Side-chain replacements in a nanobody against a DUF2188 domain-containing protein

The target was a DUF2188 domain-containing protein from the Burkholderia cepacia complex.

Target sequence: MDHDSFRVGDHEYRFNAVPLTDGGWTTSIVHIDHGKFPPNEQRVDGSKRFATEDDARAHAEVMAHDLAKRQLDETHE

Starting nanobody (numbered sequentially, like the target): QVQLVESGGGLVQAEGSLRLSCLVSGDGVDLNFIGWYRQAPGKQREFVARILLADSTEYADSVRGRFTISKDNSKKTLYLQMGSLQPEDTAVYYCRLVFERIYWGQGTQVTVSS

Folding the sequences together gives this model.
């Protein structure tokens, strides 16, 4: 999917649905700060379980956008 | 509750122009991640253009240089200015917002005649 990620300045956010062993899905975000050398990579896992990949992916996208908003707000403080 | 209502679609001749609007309603809503998608008959829905945080913009290659996305935060309205329209731009155009969940509008039909 061409839109499984987005970038705001030096910050890249990749969001994914992750299959669980019981047949459900959860969420994972990878945040990459390209302004660091080497680039700083952090993983943020969701705690919610979803029945379908599509629902998990939609929630992961919302999570990633929320992380990006919080990051921007912190840089303006 | 958040709602998205598209308008501005219609019939236009090739090489013509249209301006689409998407009115967003809802308390506390922001337009930090909002964009346009389209679906032609028999095809999958495809990305057209989006606004990201800090007002950066992205366009599909097929519309770059012809379409311009913009917004008016005070009016809670997203716009798509479409120029140099071609028959292959014929589709239902949808507004998509990422807020506390993903919201879609009902769509507006754009038909470009040759």
């Amino acid at each position: 999917m061409d839109h499984d990620s987005f970038r705001v300045g030096d910050h890249e956010y990749r969001f994914n649905a992750v299959p669980l062993t019981d047949g459900g899905w959860t969420t994972s975000i990878v945040h990459i700060d390209h302004g660091k050398f080497p680039p700083n990579e952090q993983r943020v896992d969701g705690s919610k379980r979803f029945a379908t990949e599509d629902d998990a992916r939609a929630h992961a996208e919302v999570m990633a956008h929320d992380l990006a908003k919080r990051q921007l707000d912190e840089t303006h403080e | 509750q958040v709602q998205l209502v598209e308008s501005g679609g219609g019939l236009v001749q090739a090489e013509g122009s249209l301006r689409l609007s998407c009115l967003v309603s809802g308390d506390g809503v922001d337009l930090n991640f909002i964009g346009w998608y389209r679906q032609a008959p028999g095809k999958q829905r495809e990305f057209v253009a989006r606004i990201l945080l800090a007002d950066s913009t992205e366009y599909a290659d097929s519309v770059r240089g012809r379409f311009t996305i913009s917004k008016d935060n005070s009016k809670k309205t997203l716009y798509l200015q479409m120029g140099s329209l071609q028959p292959e731009d014929t589709a239902v155009y949808y507004c998509r917002l990422v807020f506390e969940r993903i919201y879609w509008g009902q769509g507006t039909q754009v038909t470009v005649s040759s």

All structures and outcomes were computed, not measured, with each effect judged by comparing predicted interfaces.

1. The starting nanobody, as parent, received Phe33Ile, Arg50Lys and Glu100Asp. Phe33 (CDR1) had rested against target Phe6, His65 and Lys69, Arg50 (CDR2) had touched target His3 and hydrogen-bonded to the Ser5 backbone, and Glu100 (CDR3) had grazed target Val62. The set was predicted to be severely damaging. Ile33 reached only His65, Lys50 held no stable contact, and Asp100 stayed peripheral. Losing the broad ring and the guanidinium group probably loosened the hold on the target's N-terminal strand.

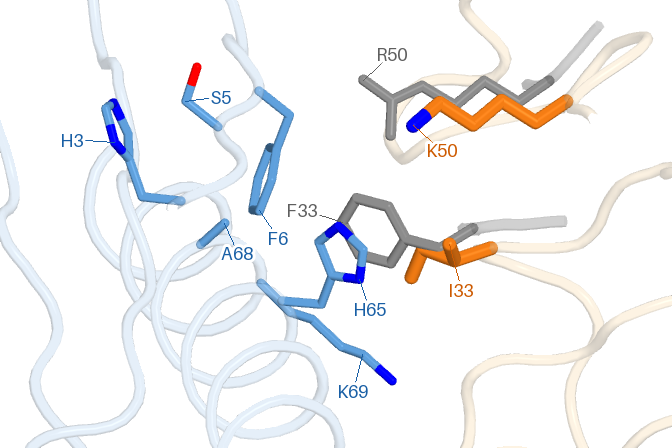
Phe33Ile and Arg50Lys near target His3, Ser5, Phe6 and His65, with old side chains gray, new ones orange and target residues blue. Dashes in these pictures mark polar contacts in a single prediction; the text goes by what most predictions agree on, which may be fewer bonds.

2. Leu53Tyr (CDR2) and Val98Thr (CDR3) came next. Leu53 had lain between strand residue Val8 and helix residues Ala68, Lys69 and Leu72 of the target, and Val98 against target Val62 and His65. The prediction was plainly damaging. Tyr53 added contact with target Phe6 and hydrogen bonding to His65, and Thr98 bonded to target Glu61, while binder Phe33 lost target Lys69. The new bonds may not have repaid the cost of burying polar groups.

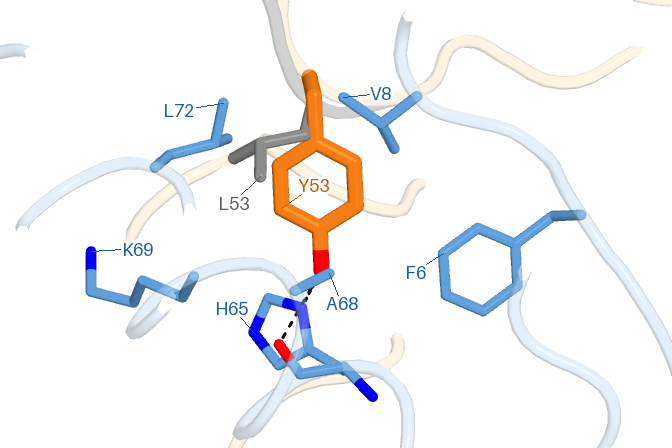
Leu53Tyr among target Phe6, Val8, His65, Ala68, Lys69 and Leu72.

3. Asn32Tyr (CDR1), Leu52Ile (CDR2) and Glu100Arg altered residues that had only brushed the target, at Lys69, at Phe6 and Arg7, and at Val62, respectively. Together they were predicted to be clearly damaging. Tyr32 settled against Lys69 and Ile52 against Phe6, while Arg100 remained marginal. These contacts did not explain the decline.

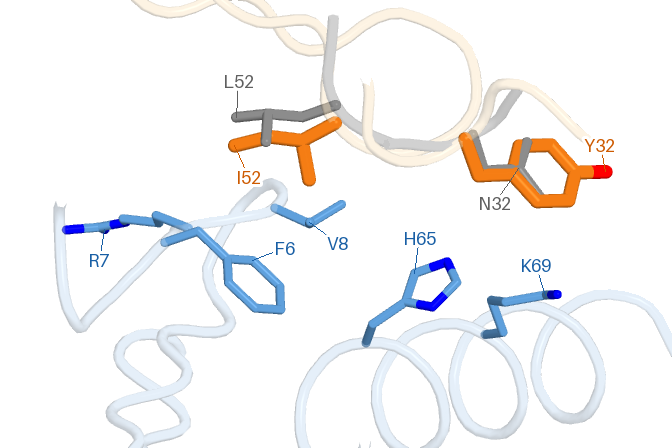
Leu52Ile and Asn32Tyr beside target Phe6, Arg7 and Lys69.

4. This design combined Asp30Glu (CDR1), Leu53Tyr and Arg96His (CDR3). Asp30 and Arg96 had formed salt bridges with target Lys69 and Glu61, respectively, and Leu53 had occupied the patch around target Val8 and Leu72. The combination was predicted to be highly damaging, and no reliable complex emerged. Histidine, short and mostly neutral, was probably a poor substitute for arginine opposite Glu61.

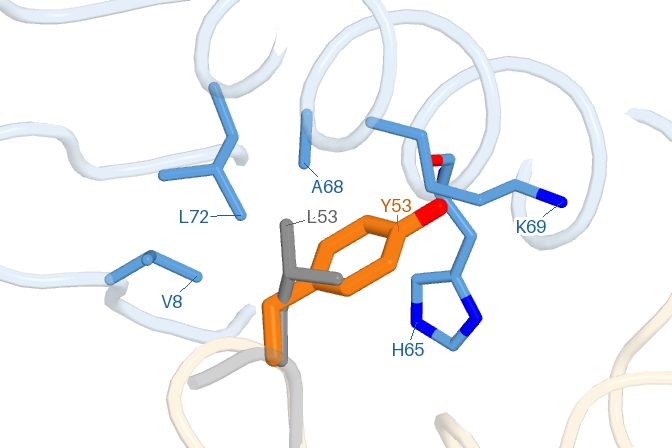
Leu53Tyr, superimposed on the parent's pose, with target Val8, His65, Ala68, Lys69 and Leu72.

5. Phe33Tyr and Leu53Phe changed the ring lying on target Phe6, His65 and Lys69 and the leucine between strand and helix. The pair was predicted to be clearly advantageous and was carried forward as the parent. Tyr33 kept Phe6 and His65 and, in place of Lys69, met target Glu61 with a hydrogen bond. Phe53 added His65 to the leucine's contacts. A hydroxyl paired with a carboxylate and a larger nonpolar surface may together have outweighed the loss of binder Asp30's salt bridge.

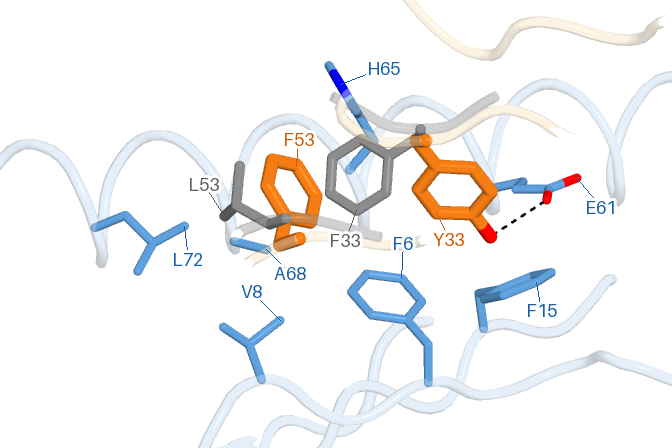
Leu53Phe and Phe33Tyr with target Phe6, Val8, Glu61, His65, Ala68 and Leu72.

6. Asn32Thr, Phe53Glu and Ser56Tyr (CDR2) followed. Asn32 had lacked a consistent partner, Phe53 had covered target Val8, His65, Ala68, Lys69 and Leu72, and Ser56 had skimmed target Arg7. Predicted to be plainly advantageous, this design became the parent. Glu53 retained the ring's contacts and hydrogen-bonded to His65, Thr32 leaned on His65, and Tyr56 covered target Val8 and Gly9. Binder Ala54 also reached target Leu72, and binder Glu58 met target Phe6 and bonded to the Arg7 backbone. The gain plausibly reflected closer seating of CDR2 as a whole.

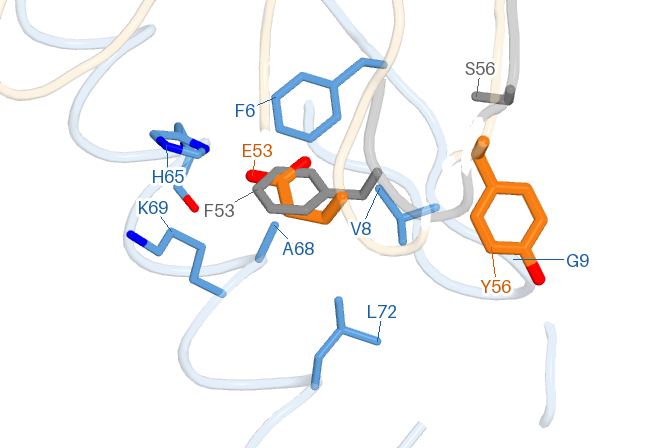
Phe53Glu and Ser56Tyr against target Val8, Gly9, His65, Lys69 and Leu72.

7. Tyr33Phe, Glu53Leu and Tyr56Glu replaced residues bonded to target Glu61 and His65 and the ring over target Val8 and Gly9. The result was predicted to be strongly damaging. Glu56 touched Val8 and bonded to the Gly9 backbone, but Phe33 lost Glu61, Leu53 lost His65, and binder Ala54 and Glu58 disengaged. The missing hydrogen bonds may have helped position the loops.

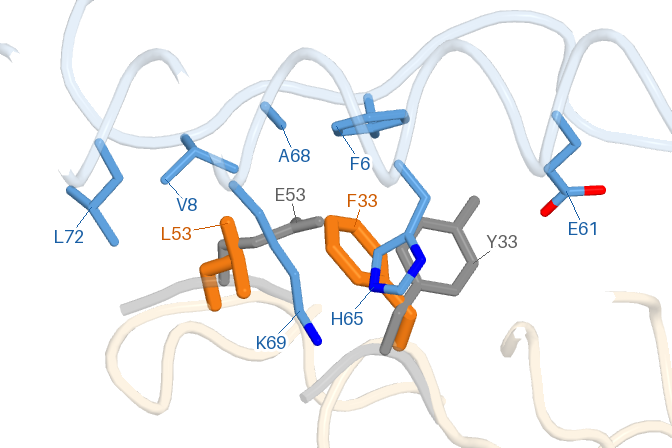
Glu53Leu and Tyr33Phe near target Phe6, Val8, Glu61 and His65.

8. Leu52Val, Glu53Tyr and Glu58Tyr all fell in CDR2. Leu52 and Glu58 had contacted target Phe6, Glu58 had also bonded to the Arg7 backbone, and Glu53 to target His65. The prediction was severely damaging, with no dependable binding mode. The added rings may have crowded a closely fitted loop.

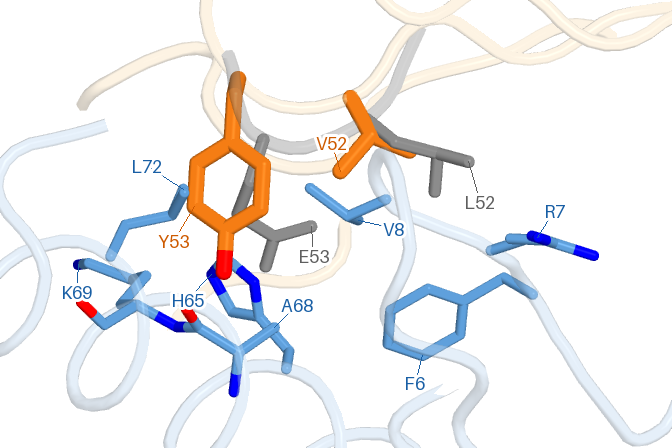
Glu53Tyr and Leu52Val, overlaid on the parent's pose, with target Phe6, Arg7, Val8 and His65.

9. Leu52Ile, Arg96Ile and Val98Ala changed the contact with target Phe6, the salt bridge to target Glu61, and the valine against target Glu61, Val62 and His65. They were predicted to be highly damaging, and the nanobody could not be placed with confidence. Removing a charge partner and nonpolar bulk from the same stretch of helix was a likely cause.

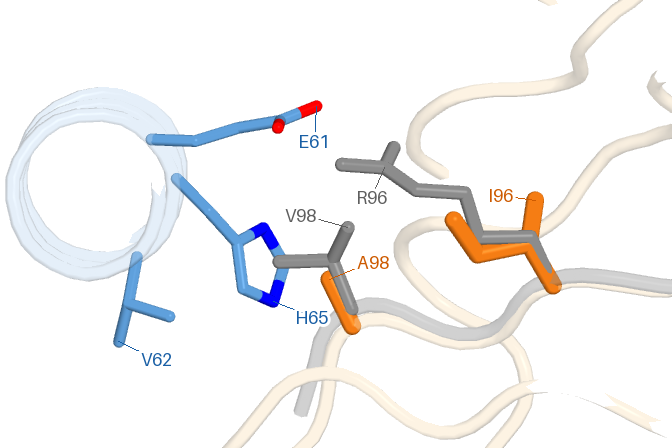
Val98Ala and Arg96Ile, laid onto the parent's pose, facing target Glu61, Val62 and His65.

10. Glu53Tyr and Arg96Tyr put aromatic rings where charged side chains had engaged target His65 and Glu61, respectively. This pair was predicted to be severely damaging and gave no trustworthy pose. Tyrosine could not reproduce arginine's salt bridge, although its share of the loss was not isolated.

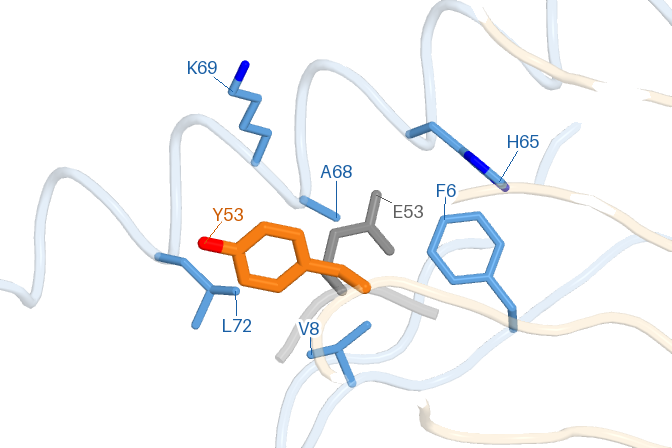
Glu53Tyr with target Phe6, Val8, His65, Ala68, Lys69 and Leu72.

11. Glu53Pro was combined with Phe99Tyr and Arg101His in CDR3. Glu53 had spanned strand and helix and bonded to target His65, whereas Phe99 and Arg101 had lain at the fringe, near target Val62. The replacements were predicted to be tolerated, with essentially no change, and the parent was retained. Pro53 touched only target Val8 and His65, binder Glu58 lost target Phe6, and Tyr99 and His101 stayed peripheral. However, binder Thr32 and the Val98 backbone now hydrogen-bonded to His65, and binder Ile102 reached target Glu61, perhaps compensating.

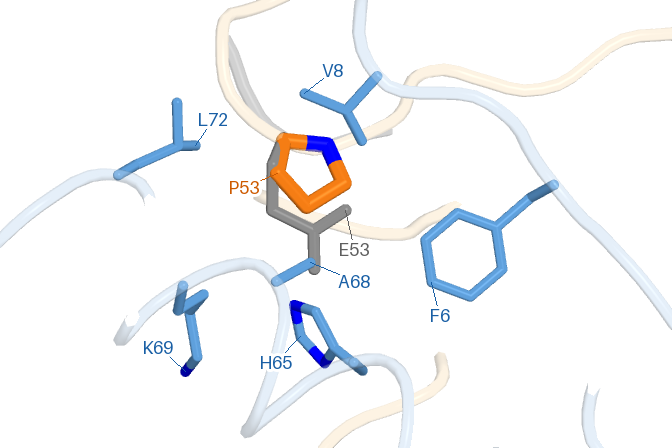
Glu53Pro near target Val8, His65, Ala68 and Leu72.

12. Tyr33Met and Glu53Gln replaced the hydrogen-bonding partners of target Glu61 and His65, respectively. A strongly damaging effect was predicted. Met33 touched the same residues as tyrosine but made no bond to Glu61. Gln53 still bonded to His65 but lost target Lys69 and Leu72. Since proline had been tolerated at 53, the loss of Tyr33 seemed the likelier cause.

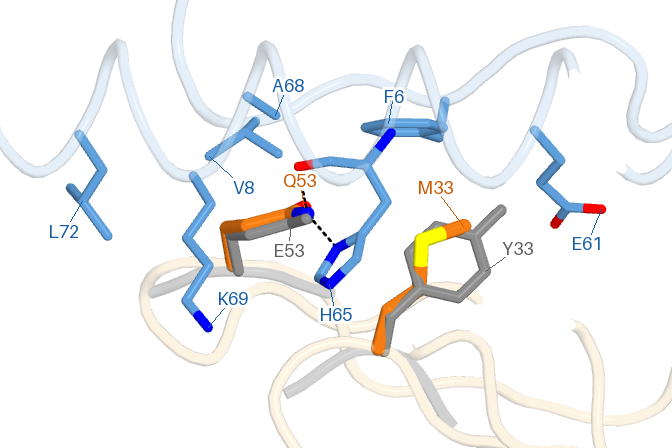
Glu53Gln and Tyr33Met with target Phe6, Val8, Glu61, His65 and Lys69.

13. Thr32Asn, Tyr33Phe and Glu53Leu restored starting residues at positions that had all contacted target His65, with Tyr33 also bonding to target Glu61. This was predicted to be highly damaging. Asn32 merely grazed target Lys69, the bonds from 33 and 53 disappeared, and binder Ala54 and Glu58 lost their contacts. Binder Tyr56 was still present, so it apparently could not sustain the gains alone.

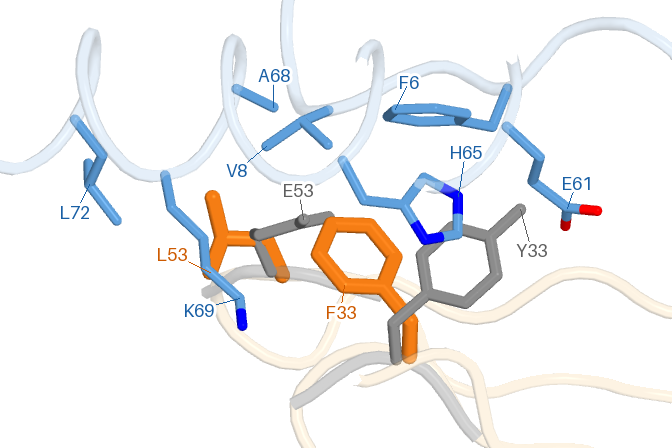
Glu53Leu and Tyr33Phe beside target Phe6, Glu61, His65 and Leu72.

14. Arg50Leu, Glu53Trp and Arg96Asn replaced side chains that had made polar contacts with the target's Ser5 backbone, His65 and Glu61, respectively. The design was predicted to be severely damaging, and its placement was uncertain. Leucine cannot donate a side-chain hydrogen bond, asparagine lacks arginine's charge and reach, and tryptophan may have been too bulky.

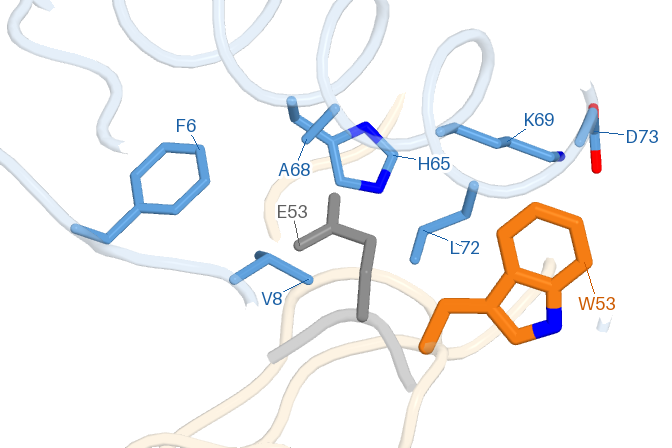
Glu53Trp among target Phe6, Val8, His65, Ala68, Lys69 and Leu72.

15. Tyr33Trp and Phe99Tyr enlarged the ring on target Phe6, Glu61 and His65 and a ring that had only skirted target Val62 and His65. The outcome was predicted to be strongly damaging. Trp33 bonded to His65 and reached target Ala68 but lost Glu61. Binder Leu52 gained target Val8, while binder Glu53 lost both Val8 and His65. Tyr99 remained peripheral and had appeared in tolerated design 11, so the indole probably did the harm by displacing Glu53.

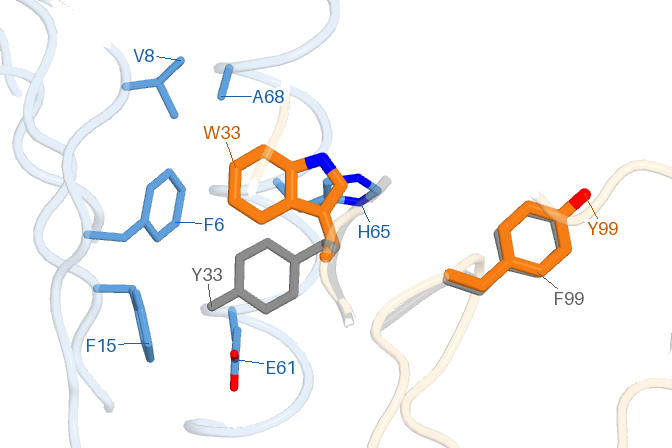
Tyr33Trp and Phe99Tyr with target Phe6, Val8, Glu61, His65 and Ala68.

16. Tyr33Phe and Glu53Leu, at the partners of target Glu61 and His65, were joined by Tyr56Asn, at the ring over target Val8 and Gly9. The prediction was highly damaging. Asn56 hardly engaged the target, the hydrogen bonds from 33 and 53 were absent, and binder Ala54 and Glu58 let go. Designs 7 and 13 had behaved alike with other residues at 56, implicating the shared replacements at 33 and 53.

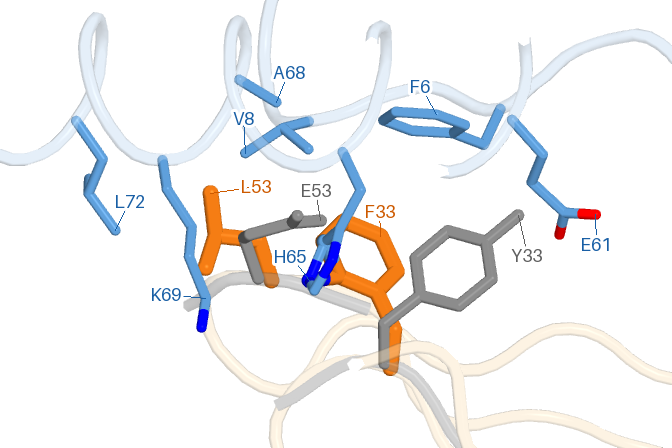
Glu53Leu and Tyr33Phe facing target Val8, Glu61, His65 and Lys69.

17. Tyr56Asn, Glu58Gly and Ile102Phe (CDR3) were introduced together. Tyr56 had covered target Val8 and Gly9, Glu58 had engaged target Phe6 and the Arg7 backbone, and Ile102 had abutted target Ala58. These replacements were predicted to be severely damaging, leaving no credible pose. Stripping side chains from the strand contact, or crowding the helix with phenylalanine, could have been responsible.

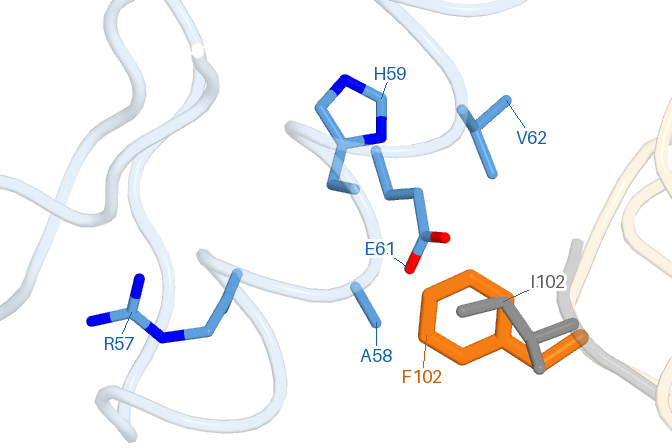
Ile102Phe, superimposed on the parent's pose, near target Ala58, Glu61 and Val62.

Design 6 was the best overall, carrying Asn32Thr, Phe33Tyr, Leu53Glu and Ser56Tyr. Its interface was modelled with confidence, included the salt bridge from binder Asp30 to target Lys69, and was predicted to be far better than the starting one.

Final sequence: QVQLVESGGGLVQAEGSLRLSCLVSGDGVDLTYIGWYRQAPGKQREFVARILEADYTEYADSVRGRFTISKDNSKKTLYLQMGSLQPEDTAVYYCRLVFERIYWGQGTQVTVSS

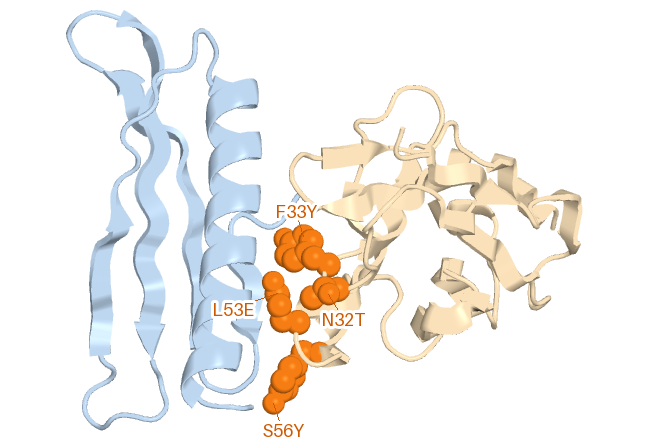
The final complex, with the target pale blue, the nanobody pale orange and side chains differing from the start as orange spheres.

The predictions favored a binder that gripped both the target's Ala58–Leu72 helix and its Ser5–Gly9 segment, though replacements were never tested singly. At target Glu61 they favored tyrosine at binder position 33 and arginine at 96, since every design replacing either was far worse. Target His65 was best served by Thr32 and by Glu53, which also spanned the Val8–Leu72 patch, although proline was tolerated at 53 when other groups bonded to the histidine. Along the strand, the favored binder side chains were Arg50 and Glu58 for backbone hydrogen bonds and Leu52 and Tyr56 for packing, while aliphatic Val98 and Ile102 suited the helix. The predictions argued against designs with tyrosine or tryptophan at 53, and against adding contacts at the expense of the pairing with Glu61.